# Fitting a minibinder to integration host factor subunit alpha

The surface this minibinder covers is built from helices, strands and connecting loops, and it mixes nonpolar side chains with charged ones. It belongs to bacterial integration host factor subunit alpha, part of a protein that bends DNA.

Target sequence: MTTLTKRKIAEAVSERLGFSVRCSLKLVEALCGEIKAALRSEEKVKIVRFGTFSAKEKGARRCINPVTGEPILIAPRRTVVFHPSRNLKAAVNGRGGLSGTDRSAPRENPLP

Starting binder, 64 residues in three helices: SAAEELRRIAEELYREYLREGGKNEELIFYGWALTILARAKNGEPMSPEARRILDRIMDRVDNQ

In silico complex, binder last:
């Protein structure tokens, strides 16, 4: 499934932008890598009409177990949350035409 | 248009992400990549974040 998706993406880029399929795959993978890198260094990465990733760092915390009295160390971690745009939600739910005034874009199709 | 086709594929990737229970984040990253390429193809303005990402990648491609 994921292998077919990657190839389908590369073929679409190749057909629409004029790169070879091999070059298109490298380009797509490089873009994905840079987006992931940006998320490591920035709190938010927003792509207009698609969505926003938010990255939250949770620092290490020291707590005392109130029952045992023993110290507890909660390890630091990053949590990533994806927030889809209204346009993406509408396209997926078949409601992309409700705000169809002056969008300039072609009609969005509901999912078959 | 090429940009609209890329945008539709990005939407399909998000649908697949939801269908898989929101576990395969790679699908979302591919959708982002396609959305950036679609905007670049159309000459549409991009956020500063998206612009930096695109410029960095195009520099790497040109240097190879």
């Amino acid at each position: 499934m994921t292998t077919l998706t990657k190839r389908k993406i590369a073929e679409a880029v190749s057909e629409r932008l004029g790169f070879s399929v091999r070059c298109s795959l490298k380009l797509v993978e490089a873009l994905c890598g840079e987006i992931k890198a940006a998320l490591r260094s920035e709190e938010k990465v927003k792509i207009v009409r698609f969505g926003t990733f938010s990255a939250k760092e949770k620092g290490a915390r020291r707590c005392i177990n109130p029952v045992t009295g023993e110290p507890i160390l909660i390890a630091p971690r990053r949590t990533v949350v994806f927030h889809p745009s209204r346009n993406l939600k509408a396209a997926v739910n078949g409601r992309g035409g409700l705000s169809g005034t002056d969008r300039s874009a072609p009609r969005e199709n509901p999912l078959p | 248009s090429a940009a609209e086709e890329l945008r539709r594929i990005a939407e399909e990737l998000y649908r697949e992400y939801l269908r898989e229970g929101g576990k395969n984040e790679e699908l979302i990253f591919y959708g982002w990549a396609l959305t950036i390429l679609a905007r670049a193809k159309n000459g549409e303005p991009m956020s500063p974040e998206a612009r930096r990402i695109l410029d960095r990648i195009m520099d790497r491609v040109d240097n190879q």

All structures and effects on binding described here are computed by a model, not measured. Each candidate makes one replacement in the parent sequence, meaning the best design so far. At the outset, the model cannot place the binder on the target with confidence.

## 1. Glu12→Gln

What happens when Glu12→Gln removes a negative charge from the binder's first helix? Computed binding stays about the same, and the replacement is not kept. Gln12 finds no lasting partner on the target, which may be why trading an acid for an amide matters so little.

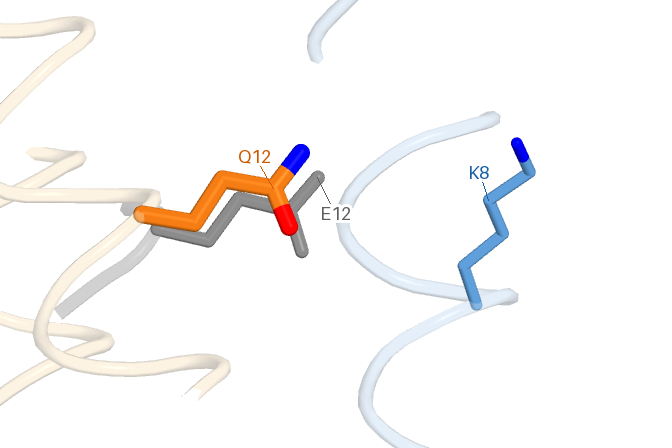
Glu12→Gln near target Lys8, with the old side chain in gray, the new one in orange and the target's residues in blue. In every panel, a dashed line is a polar contact in that particular model; the discussion ignores those that don't recur across predictions.

## 2. Trp32→Tyr

Does a smaller aromatic ring in the second helix, through Trp32→Tyr, make a difference? The candidate ranks about level with the parent sequence, so Trp32 stays. Neither version settles into a reliable position on the target, leaving no contacts to explain the result.

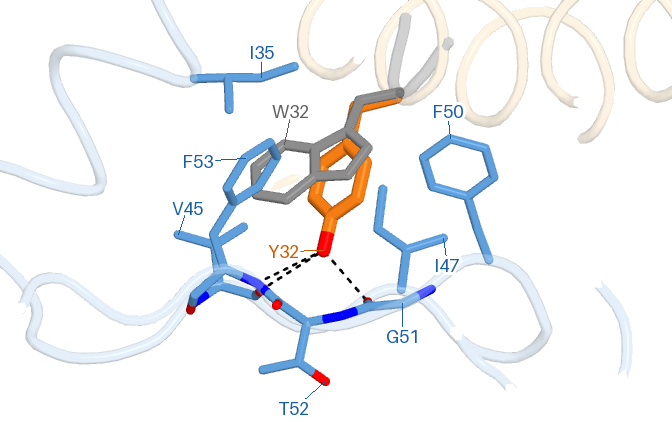
Trp32→Tyr among target Ile35, Val45, Ile47, Phe50 and Phe53.

## 3. Glu11→Arg

How does the binder respond when Glu11→Arg reverses a charge in the first helix? By the model, it is about as likely to bind as before, and Glu11 is retained. Its placement is uncertain with either charge, so no particular interaction can be assigned to either side chain.

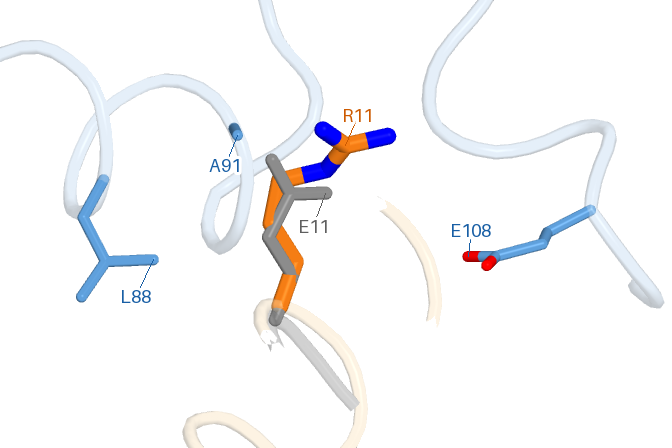
Glu11→Arg with target Leu88, Ala91 and Glu108.

## 4. Arg39→Asn

What comes of Arg39→Asn, which puts a short, neutral amide in place of a long, positive side chain in the second helix? Computed binding goes up, and Asn39 enters the parent sequence.

The binder now takes a defined position, with Asn39 hydrogen-bonded to the backbone of target Val48. An amide suits an exposed loop backbone because it can both donate and accept hydrogen bonds. The next target residue is Arg49, so removing the binder's arginine may also relieve repulsion, although the earlier placement is too uncertain to confirm this.

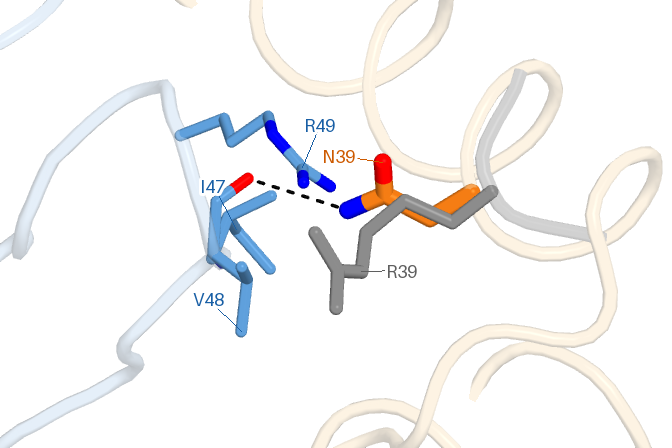
Arg39→Asn beside target Ile47, Val48 and Arg49.

## 5. Leu6→Asn

What does the same amide do in the first helix, as Leu6→Asn? The result is a large predicted loss, and the parent sequence keeps Leu6.

Leucine lies against target Val13, Arg16 and Leu17, whereas with asparagine the whole binder loses its defined position. Valine, leucine and the hydrocarbon stem of arginine offer a largely nonpolar surface. An amide buried there would probably give up hydrogen bonds to water and get little in return.

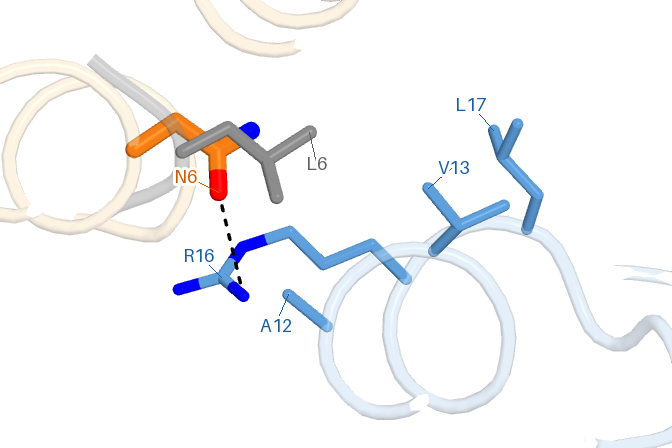
Leu6→Asn with target Ala12, Val13, Arg16 and Leu17.

## 6. Ile57→Ala

How does the third helix fare when Ile57→Ala trims a branched side chain to a methyl group? The replacement is computed to be favorable and is carried forward alongside Asn39.

Ile57 touches target Ala30, Leu31 and Glu34, while Ala57 keeps Ala30 and Leu31. Nearby, binder Ile53 now reaches target Ile35, and binder Arg56 meets target Glu34. The binder's Trp32 also exchanges its contact with target Leu31 for one with Phe82. These shifts suggest that the smaller residue lets the helix settle more comfortably, bringing its neighbors into play.

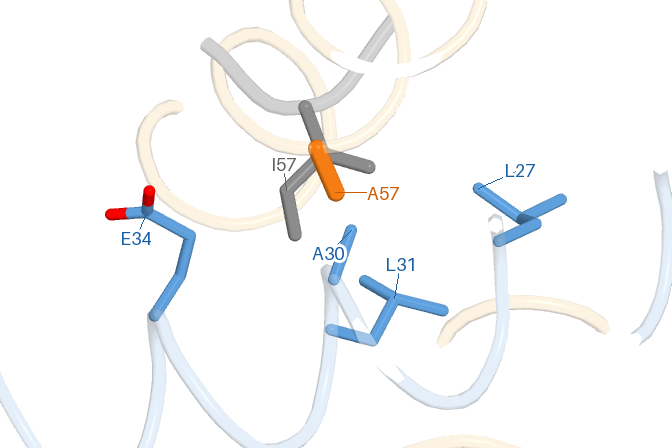
Ile57→Ala facing target Leu27, Ala30, Leu31 and Glu34.

## 7. Arg60→His

A turn farther along that helix, what is the effect of Arg60→His? There is no clear predicted gain or loss, so Arg60 remains.

Arginine rests on target Ala30 and forms a salt bridge with Glu34. Histidine instead lies against Glu34 and hydrogen-bonds to it, while binder Leu6 picks up target Ala12. One polar interaction with the glutamate seems able to stand in for the other.

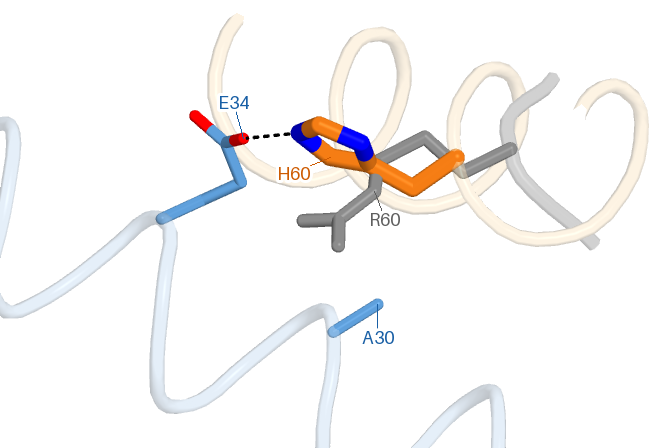
Arg60→His with target Ala30 and Glu34.

## 8. Arg19→Asn

Does Arg19→Asn, late in the first helix, move the ranking? The candidate ranks about where the parent sequence does and is set aside. Arg19 has no consistent target partner, whereas Asn19 touches target Met1, and binder Arg60 adds packing against target Glu34. Extra contacts evidently need not improve a prediction, perhaps especially at a chain end, which is often mobile.

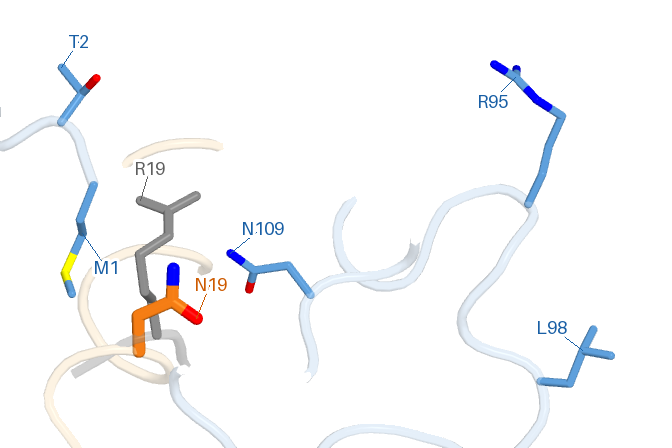
Arg19→Asn with target Met1, Thr2, Arg95, Leu98 and Asn109.

## 9. Phe29→Leu

What follows when Phe29→Leu exchanges a ring in the second helix for a smaller aliphatic group? Computed binding holds roughly steady, and Phe29 stays.

Phenylalanine contacts target Ile35, Lys36, Leu39 and Phe53, while leucine contacts Cys32, Ile35 and Lys36. Elsewhere, binder Leu6 trades target Arg16 for Ala12, and binder Glu44 stops packing against target Arg49. The model appears to accept either arrangement.

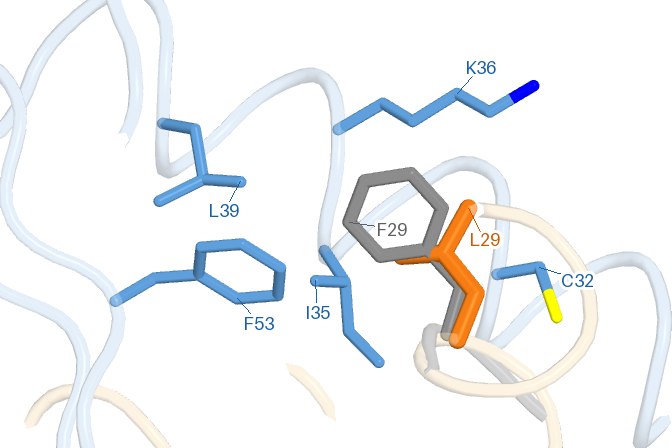
Phe29→Leu among target Cys32, Ile35, Lys36, Leu39 and Phe53.

## 10. Glu16→Ser

Is the first helix sensitive to Glu16→Ser, which swaps an acid for a small hydroxyl group? The replacement is computed to be about neutral and is not adopted. Neither side chain engages the target consistently, which fits the result. Binder Glu44 again loses its packing against target Arg49, at no evident cost.

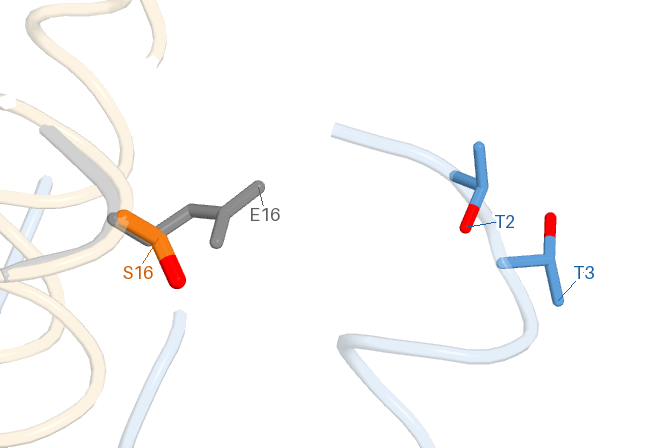
Glu16→Ser near target Thr2 and Thr3.

## 11. Gln64→Phe

What does an aromatic ring at the binder's tail do, as in Gln64→Phe? Predicted binding is essentially unchanged, and the parent sequence keeps Gln64. Glutamine only grazes target Lys26, and phenylalanine finds no stable resting place. Packing between binder Glu44 and target Arg49 drops out here too. A terminal loop may be too loose to hold a ring against the target.

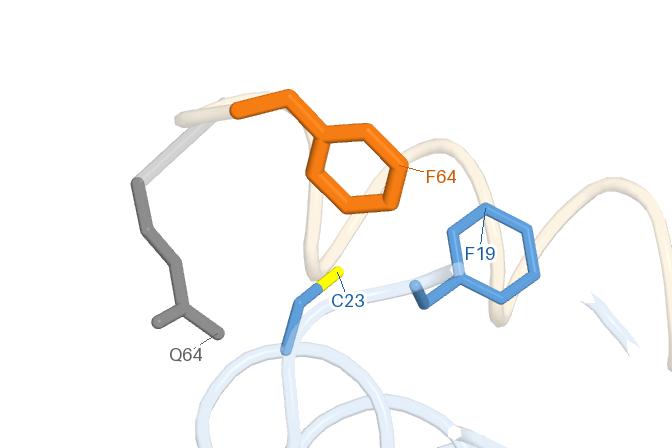
Gln64→Phe near target Phe19 and Cys23, with the old binder superimposed on the new pose.

## 12. Trp32→Gly

What happens if Trp32→Gly removes a side chain from the second helix altogether? The candidate is far more likely to bind, by the model, and Gly32 joins the parent sequence.

Tryptophan contacts target Ile35, Val45, Ile47, Phe50, Phe53 and Phe82, while glycine merely brushes Ile35, Ile47, Phe50 and Phe53. However, binder Glu25 and Phe29 both gain target Val80, and binder Glu26 forms a salt bridge with target Lys6. The salt bridge from binder Glu5 to target Arg16 is lost.

A plausible reading is that the bulky ring props the two proteins apart, despite its well-matched chemistry. Tyrosine is also bulky, which would fit its lack of effect in the starting design. Glycine usually destabilizes a helix, but here the room it creates seems to matter more to the prediction.

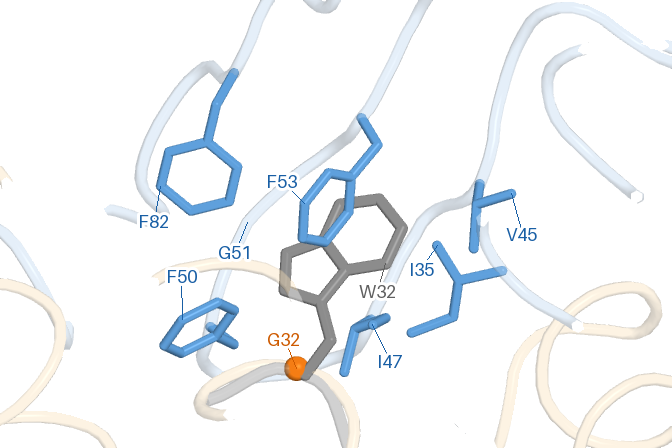
Trp32→Gly among target Ile35, Val45, Ile47, Phe50, Phe53 and Phe82.

## 13. Arg56→Lys

Does the kind of positive group matter in the third helix, as tested by Arg56→Lys? The two versions rank about equally, so Arg56 is retained. Both side chains lie against target Glu34, and their shared charge and long, flexible stems probably make them interchangeable here.

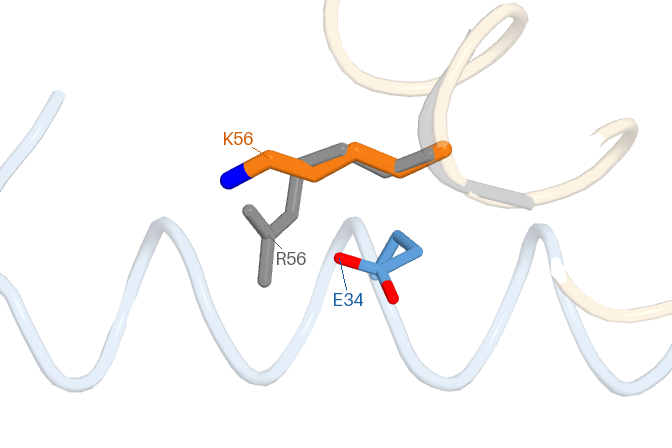
Arg56→Lys beside target Glu34.

## 14. Ala2→Glu

What results from adding a negative charge near the binder's start with Ala2→Glu? Computed binding hardly moves, and Ala2 stays. Alanine already touches target Arg16, and glutamate keeps that contact while adding a salt bridge. Exposed charge pairs often yield little because water solvates both partners well, which may be the case here.

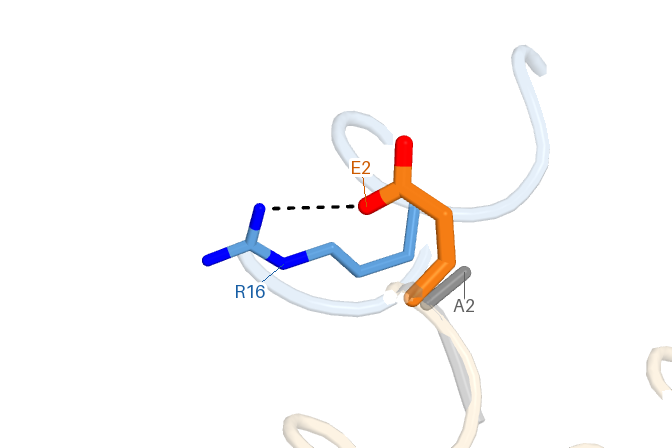
Ala2→Glu beside target Arg16.

## 15. Leu6→Ile

How does the first helix take Leu6→Ile, which moves the side chain's branch point? The model finds binding about equally likely, and the parent sequence is unchanged. Of leucine's target partners, Val13, Arg16 and Leu17, isoleucine retains only Arg16. Taken with the asparagine candidate, this suggests that nonpolar character matters more at this position than the exact contacts.

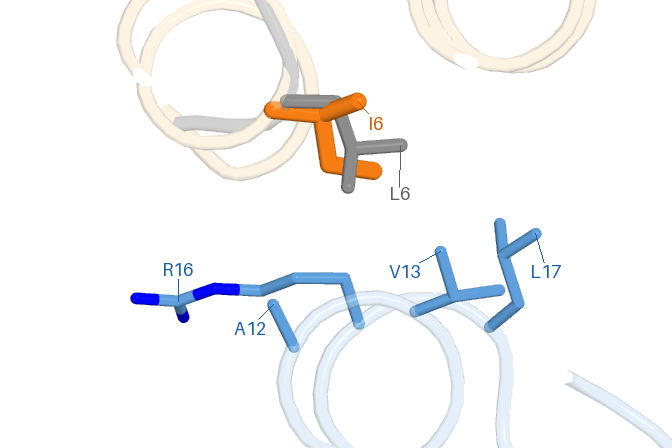
Leu6→Ile with target Ala12, Val13, Arg16 and Leu17.

## 16. Phe29→Ser

What does Phe29→Ser do by placing a small polar group in the second helix? The prediction stays about level, and serine is not carried forward.

Phenylalanine now spans target Cys32, Ile35, Lys36, Leu39, Phe53 and Val80, whereas serine reaches only Cys32. Binder Tyr30 also loses its hydrogen bond to target Glu29. The contacts do not explain why these losses cost so little.

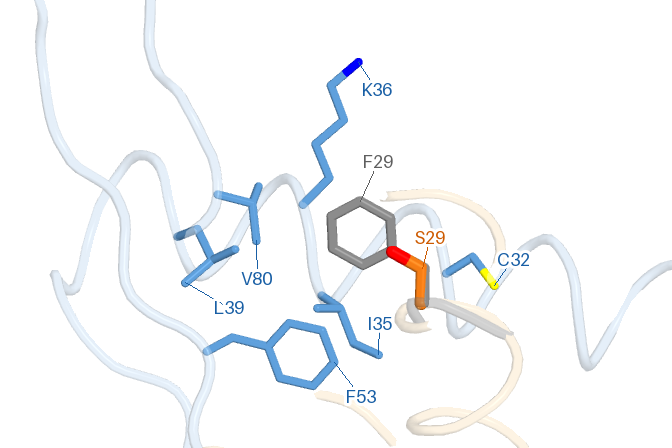
Phe29→Ser among target Cys32, Ile35, Lys36, Leu39, Phe53 and Val80.

## What the predictions favor

The best design combines Arg39→Asn, Ile57→Ala and Trp32→Gly. It ranks far higher than the start, and its interface is predicted with confidence.

Final binder: SAAEELRRIAEELYREYLREGGKNEELIFYGGALTILANAKNGEPMSPEARRILDRAMDRVDNQ

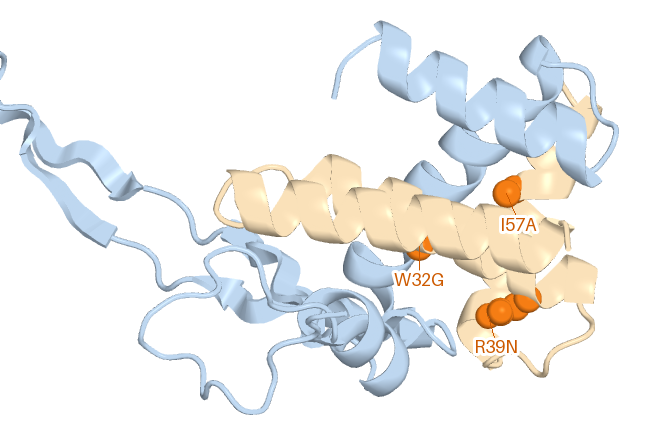
The final complex, with the target in pale blue, the binder in pale orange and the side chains that differ from the start as orange spheres.

The modelled interface is broad and largely nonpolar. In the binder's first helix, Leu6 covers target Val13 and Leu17, and Tyr14 covers target Phe82, Pro84, Leu88 and Val92. The second helix supplies Ile28, Tyr30, Thr35, Ile36 and Leu37, and the third adds Ile53, Met58 and Val61. Salt bridges join binder Glu26, Glu44 and Arg60 to target Lys6, Arg49 and Glu34, respectively. Apart from Leu6 and Arg60, these binder residues are never varied, so their roles rest on the modelled structure alone.

The predictions favor a nonpolar side chain at binder position 6, and at position 39 a short, neutral one that can hydrogen-bond to the backbone of target Val48. They also favor small residues where the fit appears tight: glycine at position 32, facing target Ile35, Ile47, Phe50 and Phe53, and alanine at position 57, against target Ala30 and Leu31. Binder position 29 is tolerant despite its wide reach, and the charge changes at positions 2, 11, 12, 16, 19 and 60 make little computed difference. The choices to avoid, by the model, are a polar amide at position 6, a bulky ring at 32, arginine at 39 and a larger, branched side chain at 57.